An arginine stands out on one helix of this target, a long, charged side chain beside a greasy stretch of leucines and alanines. The target is an HTH luxR-type domain-containing protein from Bacillales, and the binder was a helical miniprotein of 83 residues.

Target sequence: MMPIHADELNVLHQFYSNYGLTQREKEILSLLATYGYTNKEIAENCCISEKTVKIHLANIMNKIGIGSMRKLLALLLQQALLVSRLGANDQVRVASVGMV

Starting binder: SKEEIRRRAEELERRAERRPKMSPLMASIVAAYGRDIAEAVESGEDEDVTEEDFMADLEALDAFLNNGDEDAARDLIERVLRR

Computed backbone of the complex, before any changes:
Amino acid sequence: MMPIHADELNVLHQFYSNYGLTQREKEILSLLATYGYTNKEIAENCCISEKTVKIHLANIMNKIGIGSMRKLLALLLQQALLVSRLGANDQVRVASVGMV
Amino acid sequence: SKEEIRRRAEELERRAERRPKMSPLMASIVAAYGRDIAEAVESGEDEDVTEEDFMADLEALDAFLNNGDEDAARDLIERVLRR
């Protein structure tokens, strides 16, 4: 059993833990990171407008203290690189809550 | 040029979505990054980022995606966060 979900949860847990994201912000960040969804795809998945998605993304960036989507993606990539080393061992299992 | 950057960013996105040699999470992030670069070039809103910067970012993402070049990815991250 390969912990693909565990890797994703670890990346997202770092962001959730560090920056105090709301439940909706967690959902949006999860869709972006897990699937690479566009704002339109996130909006469709969450049944909200693209404008609302952009507002949530702006709020996420504001909480993190960055001013661009590329910086957010760079931080996610940085975390993914770190987590991939830990997750590859399969010795540490993280509960797969919220990523079914 | 802007047209070349857009074309390479779109191709990066397509390759990341079709044949990732890396974890699905990293491939998703690379694809989103390429798409964001293409959108930024089209809009012209990122005044602080030059076309040369975008080309360098795309080259680093290509190296990471195609060759697993983690040093290129780390260098990209440091440059972007420093901006």
């Amino acid at each position: 059993m390969m912990p693909i979900h565990a890797d994703e949860l670890n990346v997202l847990h770092q962001f959730y833990s560090n920056y105090g994201l709301t439940q909706r912000e967690k959902e949006i960040l999860s869709l972006l990171a897990t699937y690479g969804y566009t704002n339109k795809e996130i909006a469709e998945n969450c049944c909200i407008s693209e404008k609302t998605v952009k507002i949530h993304l702006a709020n996420i960036m504001n909480k993190i203290g960055i001013g661009s989507m590329r910086k957010l993606l760079a931080l996610l990539l940085q975390q993914a690189l770190l987590v991939s080393r830990l997750g590859a061992n399969d010795q540490v299992r993280v509960a797969s809550v919220g990523m079914v | 040029s802007k047209e070349e950057i857009r074309r390479r960013a779109e191709e990066l996105e397509r390759r990341a979505e079709r044949r990732p040699k890396m974890s699905p999470l990293m491939a998703s992030i690379v694809a989103a990054y390429g798409r964001d670069i293409a959108e930024a070039v089209e809009s012209g809103e990122d005044e602080d980022v030059t076309e040369e910067d975008f080309m360098a970012d795309l080259e680093a993402l290509d190296a990471f995606l195609n060759n697993g070049d983690e040093d290129a990815a780390r260098d990209l991250i440091e440059r972007v966060l420093r901006r």

All structures and effects here came from a prediction model's assessment of the interface, and none was confirmed by experiment.

At the start, binder helices 2 and 4 lay against the target helix running from M69 to L81, with help from helix 3. Helix 2 also reached the target's G36–T38 loop. Each variant was made from the reference, meaning the best binder so far.

The first variant put L25V and Y33D into helix 2, and predicted affinity held steady. L25 had touched target E8, V11, A33 and A80, whereas valine reached only E8. Aspartate gave up the tyrosine's contact with target A74 but formed a salt bridge to R70, perhaps offsetting the lost packing. The starting design remained the reference.

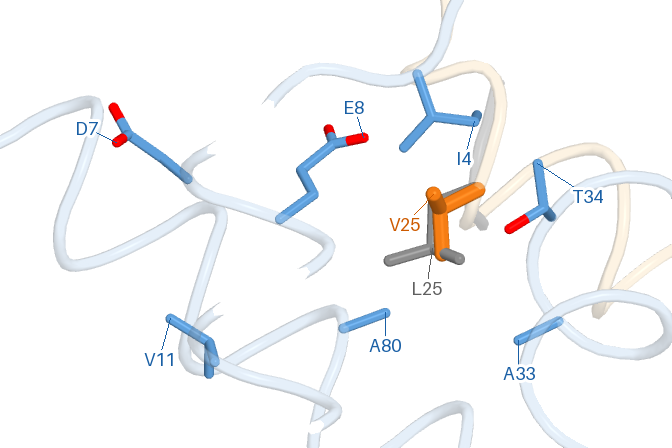
L25V near target E8, V11, A33 and A80, with the old side chain gray, the new one orange and target residues blue. In every panel, a dashed line is a polar contact in that particular model; the text counts only contacts that most of the models share.

With L25M and A31Q, also in helix 2, predicted affinity rose. The flexible methionine exchanged target A80 for L12, while glutamine brushed target Y35 and G36, where alanine had made no lasting contact. Either could have helped, and both entered the reference.

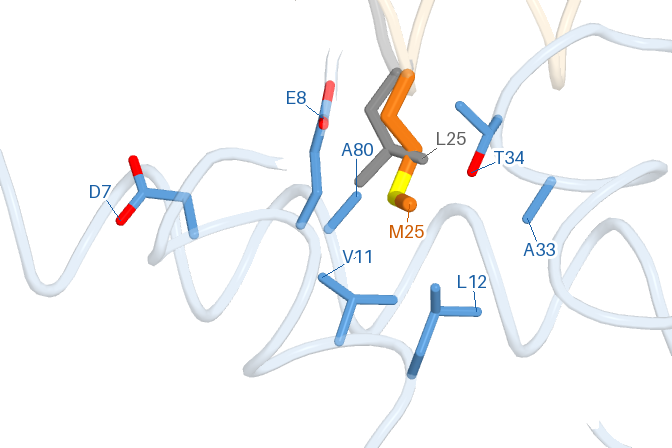
L25M among target E8, V11, L12 and A33.

M25R with A32W sent predicted affinity sharply down. Arginine formed a salt bridge to target E8 but lost V11. A32 had touched only target L73, while tryptophan spread to L32, M69 and the loop, hydrogen bonding to the backbone of G36 and Y37. Binder R35 lost its own bond to Y37, so the large ring may have crowded that loop.

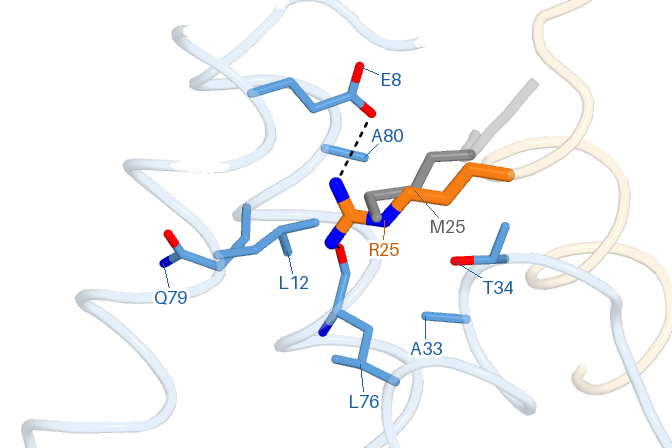
M25R beside target E8, L12, A33 and A80.

Three consecutive changes in helix 2, R35S, D36Y and I37Q, lowered predicted affinity steeply. Serine lost the arginine's hydrogen bonds to the backbone of target G36 and Y37. Tyrosine traded a salt bridge with target R70 for hydrophobic contacts and bonds to N39, and glutamine lost a faint touch on R70. The new contacts apparently could not replace the old polar ones.

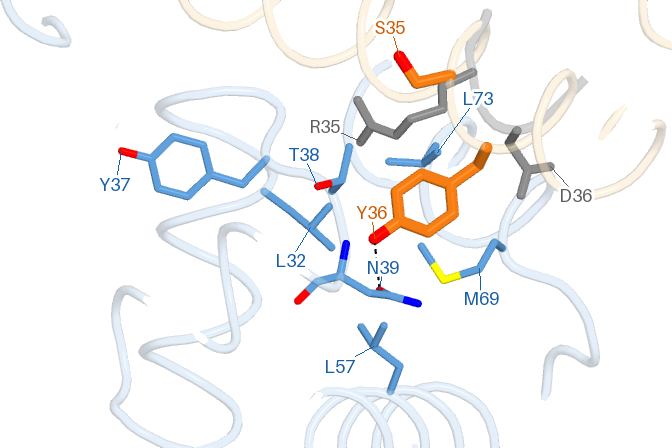
D36Y and R35S with target Y37, T38, N39 and M69.

Predicted affinity fell with F64V in helix 3 and V80D in helix 4. The phenylalanine had covered target L77 and L81, which valine failed to reach. Aspartate stayed against target R70 but let go of K71 and A74. Both changes removed hydrophobic contact, a plausible reason for the decline.

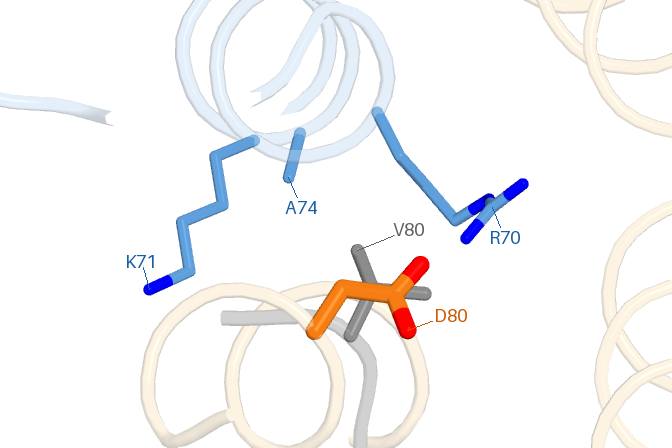
V80D facing target R70, K71 and A74.

R74E and V80A, both in helix 4, left predicted affinity about level and were not kept. Glutamate turned a like-charge encounter with target R85 into a salt bridge. Alanine lost target A74 but still met R70, and its backbone bonded to K71. A gain and a loss may have cancelled.

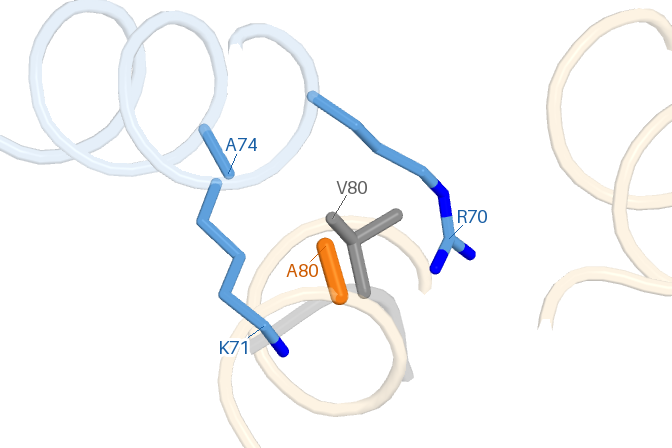
V80A opposite target R70, K71 and A74.

Next, R35E in helix 2 joined A73I and L81W in helix 4, and predicted affinity dropped. Isoleucine settled against target L77 and L81, and tryptophan left target A74 while reaching I66 and V97. Glutamate still touched target T38, but its side chain cannot donate hydrogen bonds as arginine does. Losing the bonds to the loop may have outweighed the extra packing.

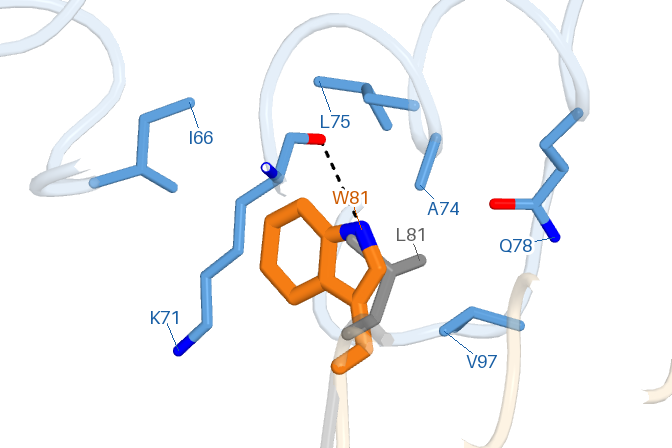
L81W among target I66, K71, L75 and V97.

The combination of R19N in a loop, M26K in helix 2 and F54Y in helix 3 raised predicted affinity. Methionine had rested on target L77, A80 and L81; lysine kept A80 and added a hydrogen bond to S84, which may suit the polar edge of this greasy patch. Tyrosine had less contact with target R70 than phenylalanine did, and position 19 stayed off the interface. All three were carried forward, their separate effects unknown.

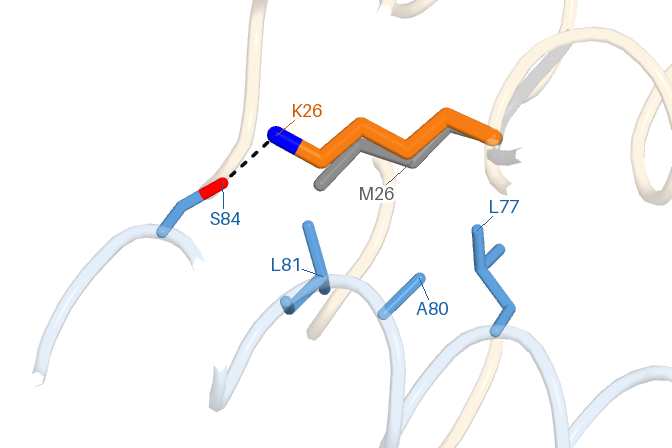
M26K near target L77, A80, L81 and S84.

Against this new reference, K26Y and R74Y reduced predicted affinity. Y26 preserved the bond to target S84 and added L81, while Y74, on helix 4, leaned on target L81 and R85. Those contacts did not explain the fall, although others slipped elsewhere, including that of binder M25 with target Q79.

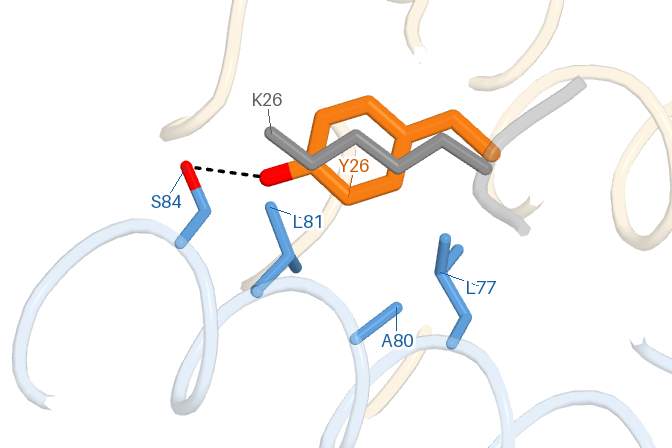
K26Y alongside target A80, L81 and S84.

Pairing R35L with F64I brought a large fall in predicted affinity. Leucine made no stable contact with the target loop that arginine had held. Isoleucine only grazed target L77, where the aromatic ring had covered both L77 and L81. Two separate parts of the interface thus seemed to loosen together.

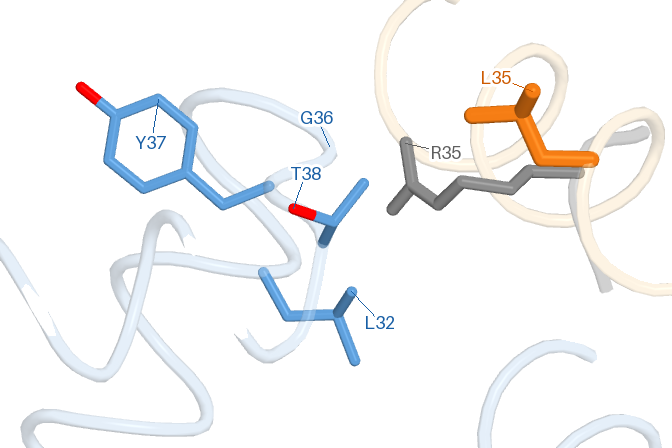
R35L by target G36, Y37 and T38.

When Y33L, R35L and I77L were combined, predicted affinity plunged. The bonds to the target loop vanished again, and L33 kept target L73 but lost the tyrosine's packing and backbone hydrogen bond with R70. In helix 4, leucine met target A74, L77 and Q78 just as isoleucine had, making the helix 2 changes the likelier cause.

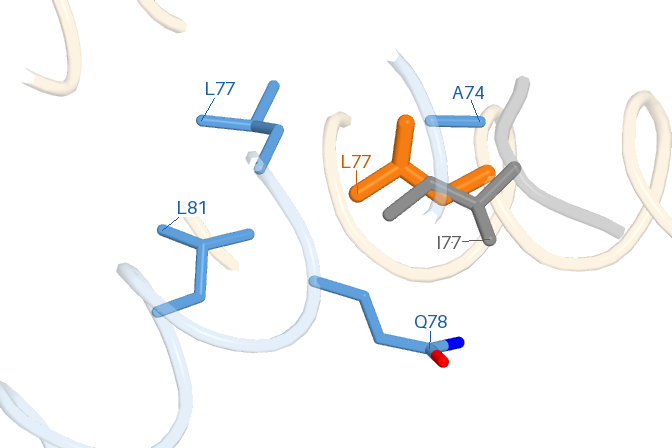
I77L against target A74, L77 and Q78.

A variant with E45N in a loop and R74P in helix 4 had lower predicted affinity. Asparagine gave up a salt bridge to target R70. Proline sat more firmly on target L81 than arginine had, but it lacks the backbone hydrogen that helices rely on and may have strained this one.

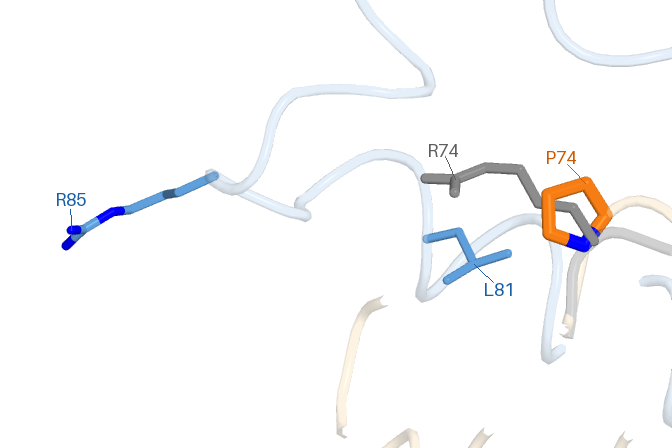
R74P near target L81 and R85.

Predicted affinity declined with R18S in helix 1, S23D in the following loop and S28A in helix 2. Position 18 had no regular partner before or after. S23 had hydrogen bonded to target E8, and aspartate put a negative charge beside that glutamate instead. Alanine still touched target Y35 but had no hydroxyl for the backbone of T34. Either lost bond could have mattered.

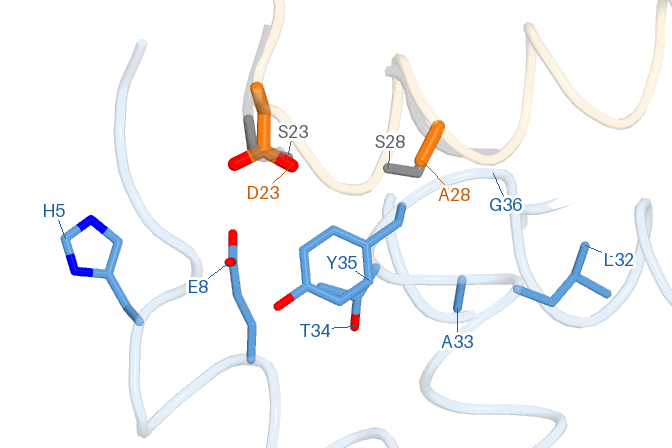
S28A and S23D with target E8, T34 and Y35.

Two valines in helix 2, from K26V and I29V, took predicted affinity down. V26 stayed on target A80 but could not bond to S84. V29 retained target L76 and L77 and added A33, so the cost may have lain in lost hydrogen bonds, including the one from binder S23 to target E8.

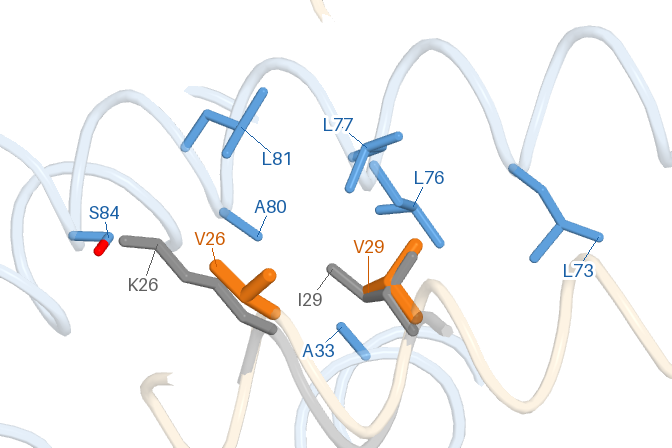
I29V and K26V beside target A33, L76, L77, A80 and S84.

S28L together with I77W cut predicted affinity severely. Both larger side chains touched more of the target, with leucine lying across T34, Y35 and G36 and tryptophan adding L81. Yet the serine's hydrogen bond to target T34 was gone, and the added bulk may have kept the helices from seating well.

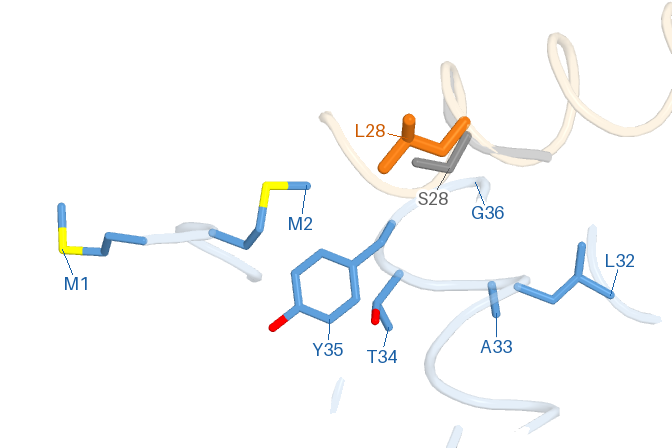
S28L against target T34, Y35 and G36.

With S28A and Q31A, predicted affinity fell. A28 remained against target T34 and Y35 without the backbone hydrogen bond, and A31 lost the glutamine's light touch on Y35 and G36. Since neither change added bulk, the result hinted that this part of the target favored polar partners.

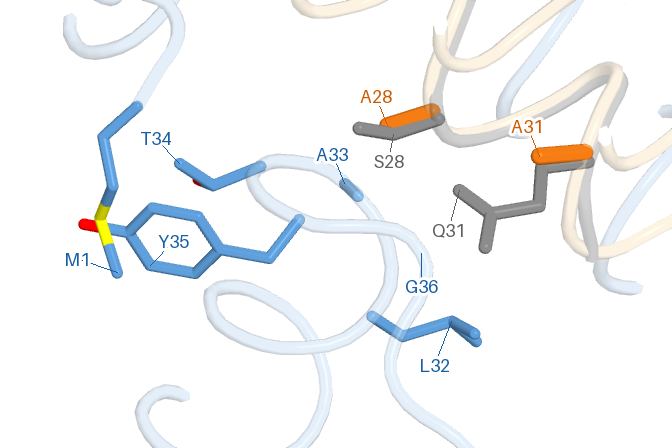
S28A and Q31A near target T34, Y35 and G36.

N67R in helix 3 and R83Q at the binder's C-terminus lifted predicted affinity, and both joined the reference. Position 67 made no persistent contact in either form. R83 had only skimmed target K71, whereas glutamine hydrogen bonded to R70 and, through its backbone, to K71. Removing a positive charge beside two basic residues plausibly helped. Target R70 also lost its salt bridge with binder D36 and gained one with D57.

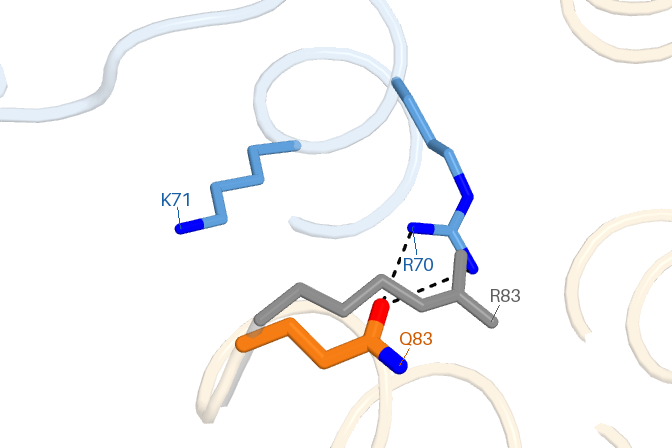
R83Q beside target R70 and K71.

Placing V80E and L81R near the end of helix 4 lowered predicted affinity. Glutamate kept target A74 and made a backbone bond to K71, but lost the valine's packing against R70 and K71. Leucine had nestled among target K71, A74 and L75, while arginine merely brushed Q78. These positions appeared to need nonpolar surface despite the charges nearby.

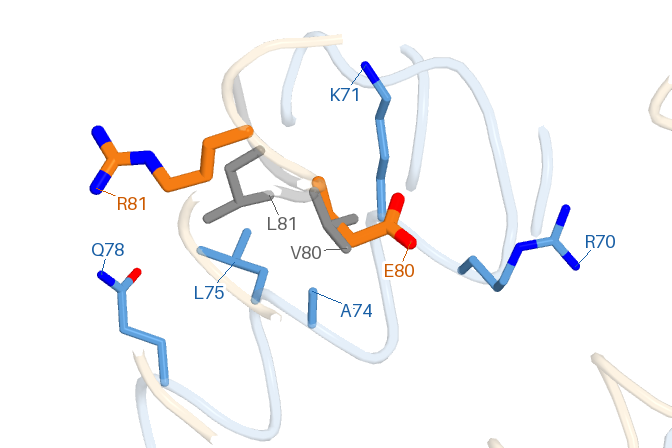
V80E and L81R facing target R70, K71, A74, L75 and Q78.

S28V and R35L produced a steep drop in predicted affinity. Valine lay against target A33, T34 and Y35 without the serine's hydrogen bond, and leucine lost hold of the loop. Stripping both sets of bonds from one stretch of target backbone was the likely cause.

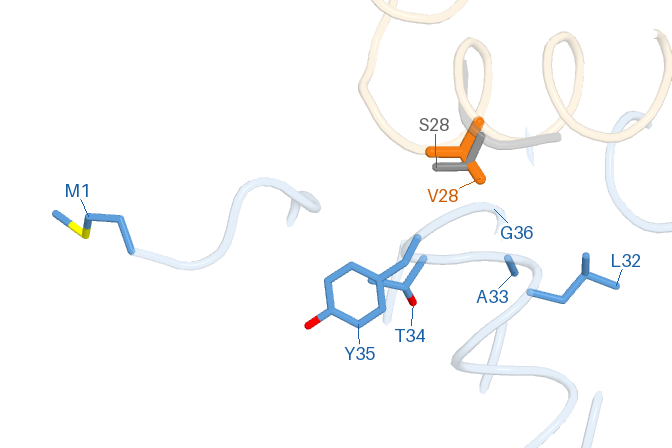
S28V next to target A33, T34 and Y35.

The best design overall was the variant that added N67R and R83Q to the earlier L25M, A31Q, R19N, M26K and F54Y. Its predicted affinity was far above that of the start, and its interface was modelled with confidence.

Final binder: SKEEIRRRAEELERRAERNPKMSPMKASIVQAYGRDIAEAVESGEDEDVTEEDYMADLEALDAFLNRGDEDAARDLIERVLRQ

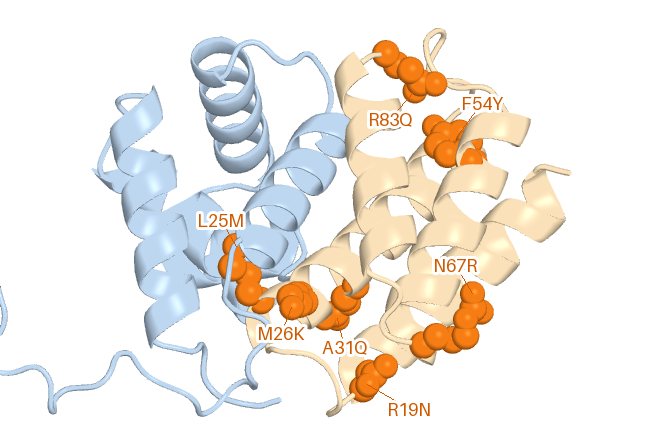
The final complex, with the target pale blue, the binder pale orange and side chains that differ from the start as orange spheres.

The predictions favored a binder that offered hydrogen bonds to the target's backbone, with a small serine at 28 for T34 and an arginine at 35 for G36 and Y37. Every variant that replaced either lost predicted affinity, although each carried other changes too. Along the target helix, the favored designs kept hydrophobic side chains: binder I29 on L76 and L77, Y33 on L73, F64 on L77 and L81, I77 on L77 and Q78, and V80 and L81 around A74.

At the edges, the predictions leaned toward binder S23 beside target E8, a flexible M25 reaching L12, and K26 near A80. Target R70 accepted several acidic partners, along with a neutral glutamine at binder position 83. Variants with charges at binder positions 23, 25, 80 or 81, proline in helix 4, or tryptophan at 32, 77 or 81 all fared worse. Extra contact from a bigger side chain was no reliable route to higher predicted affinity, especially when a hydrogen bond to the target's backbone was lost along the way.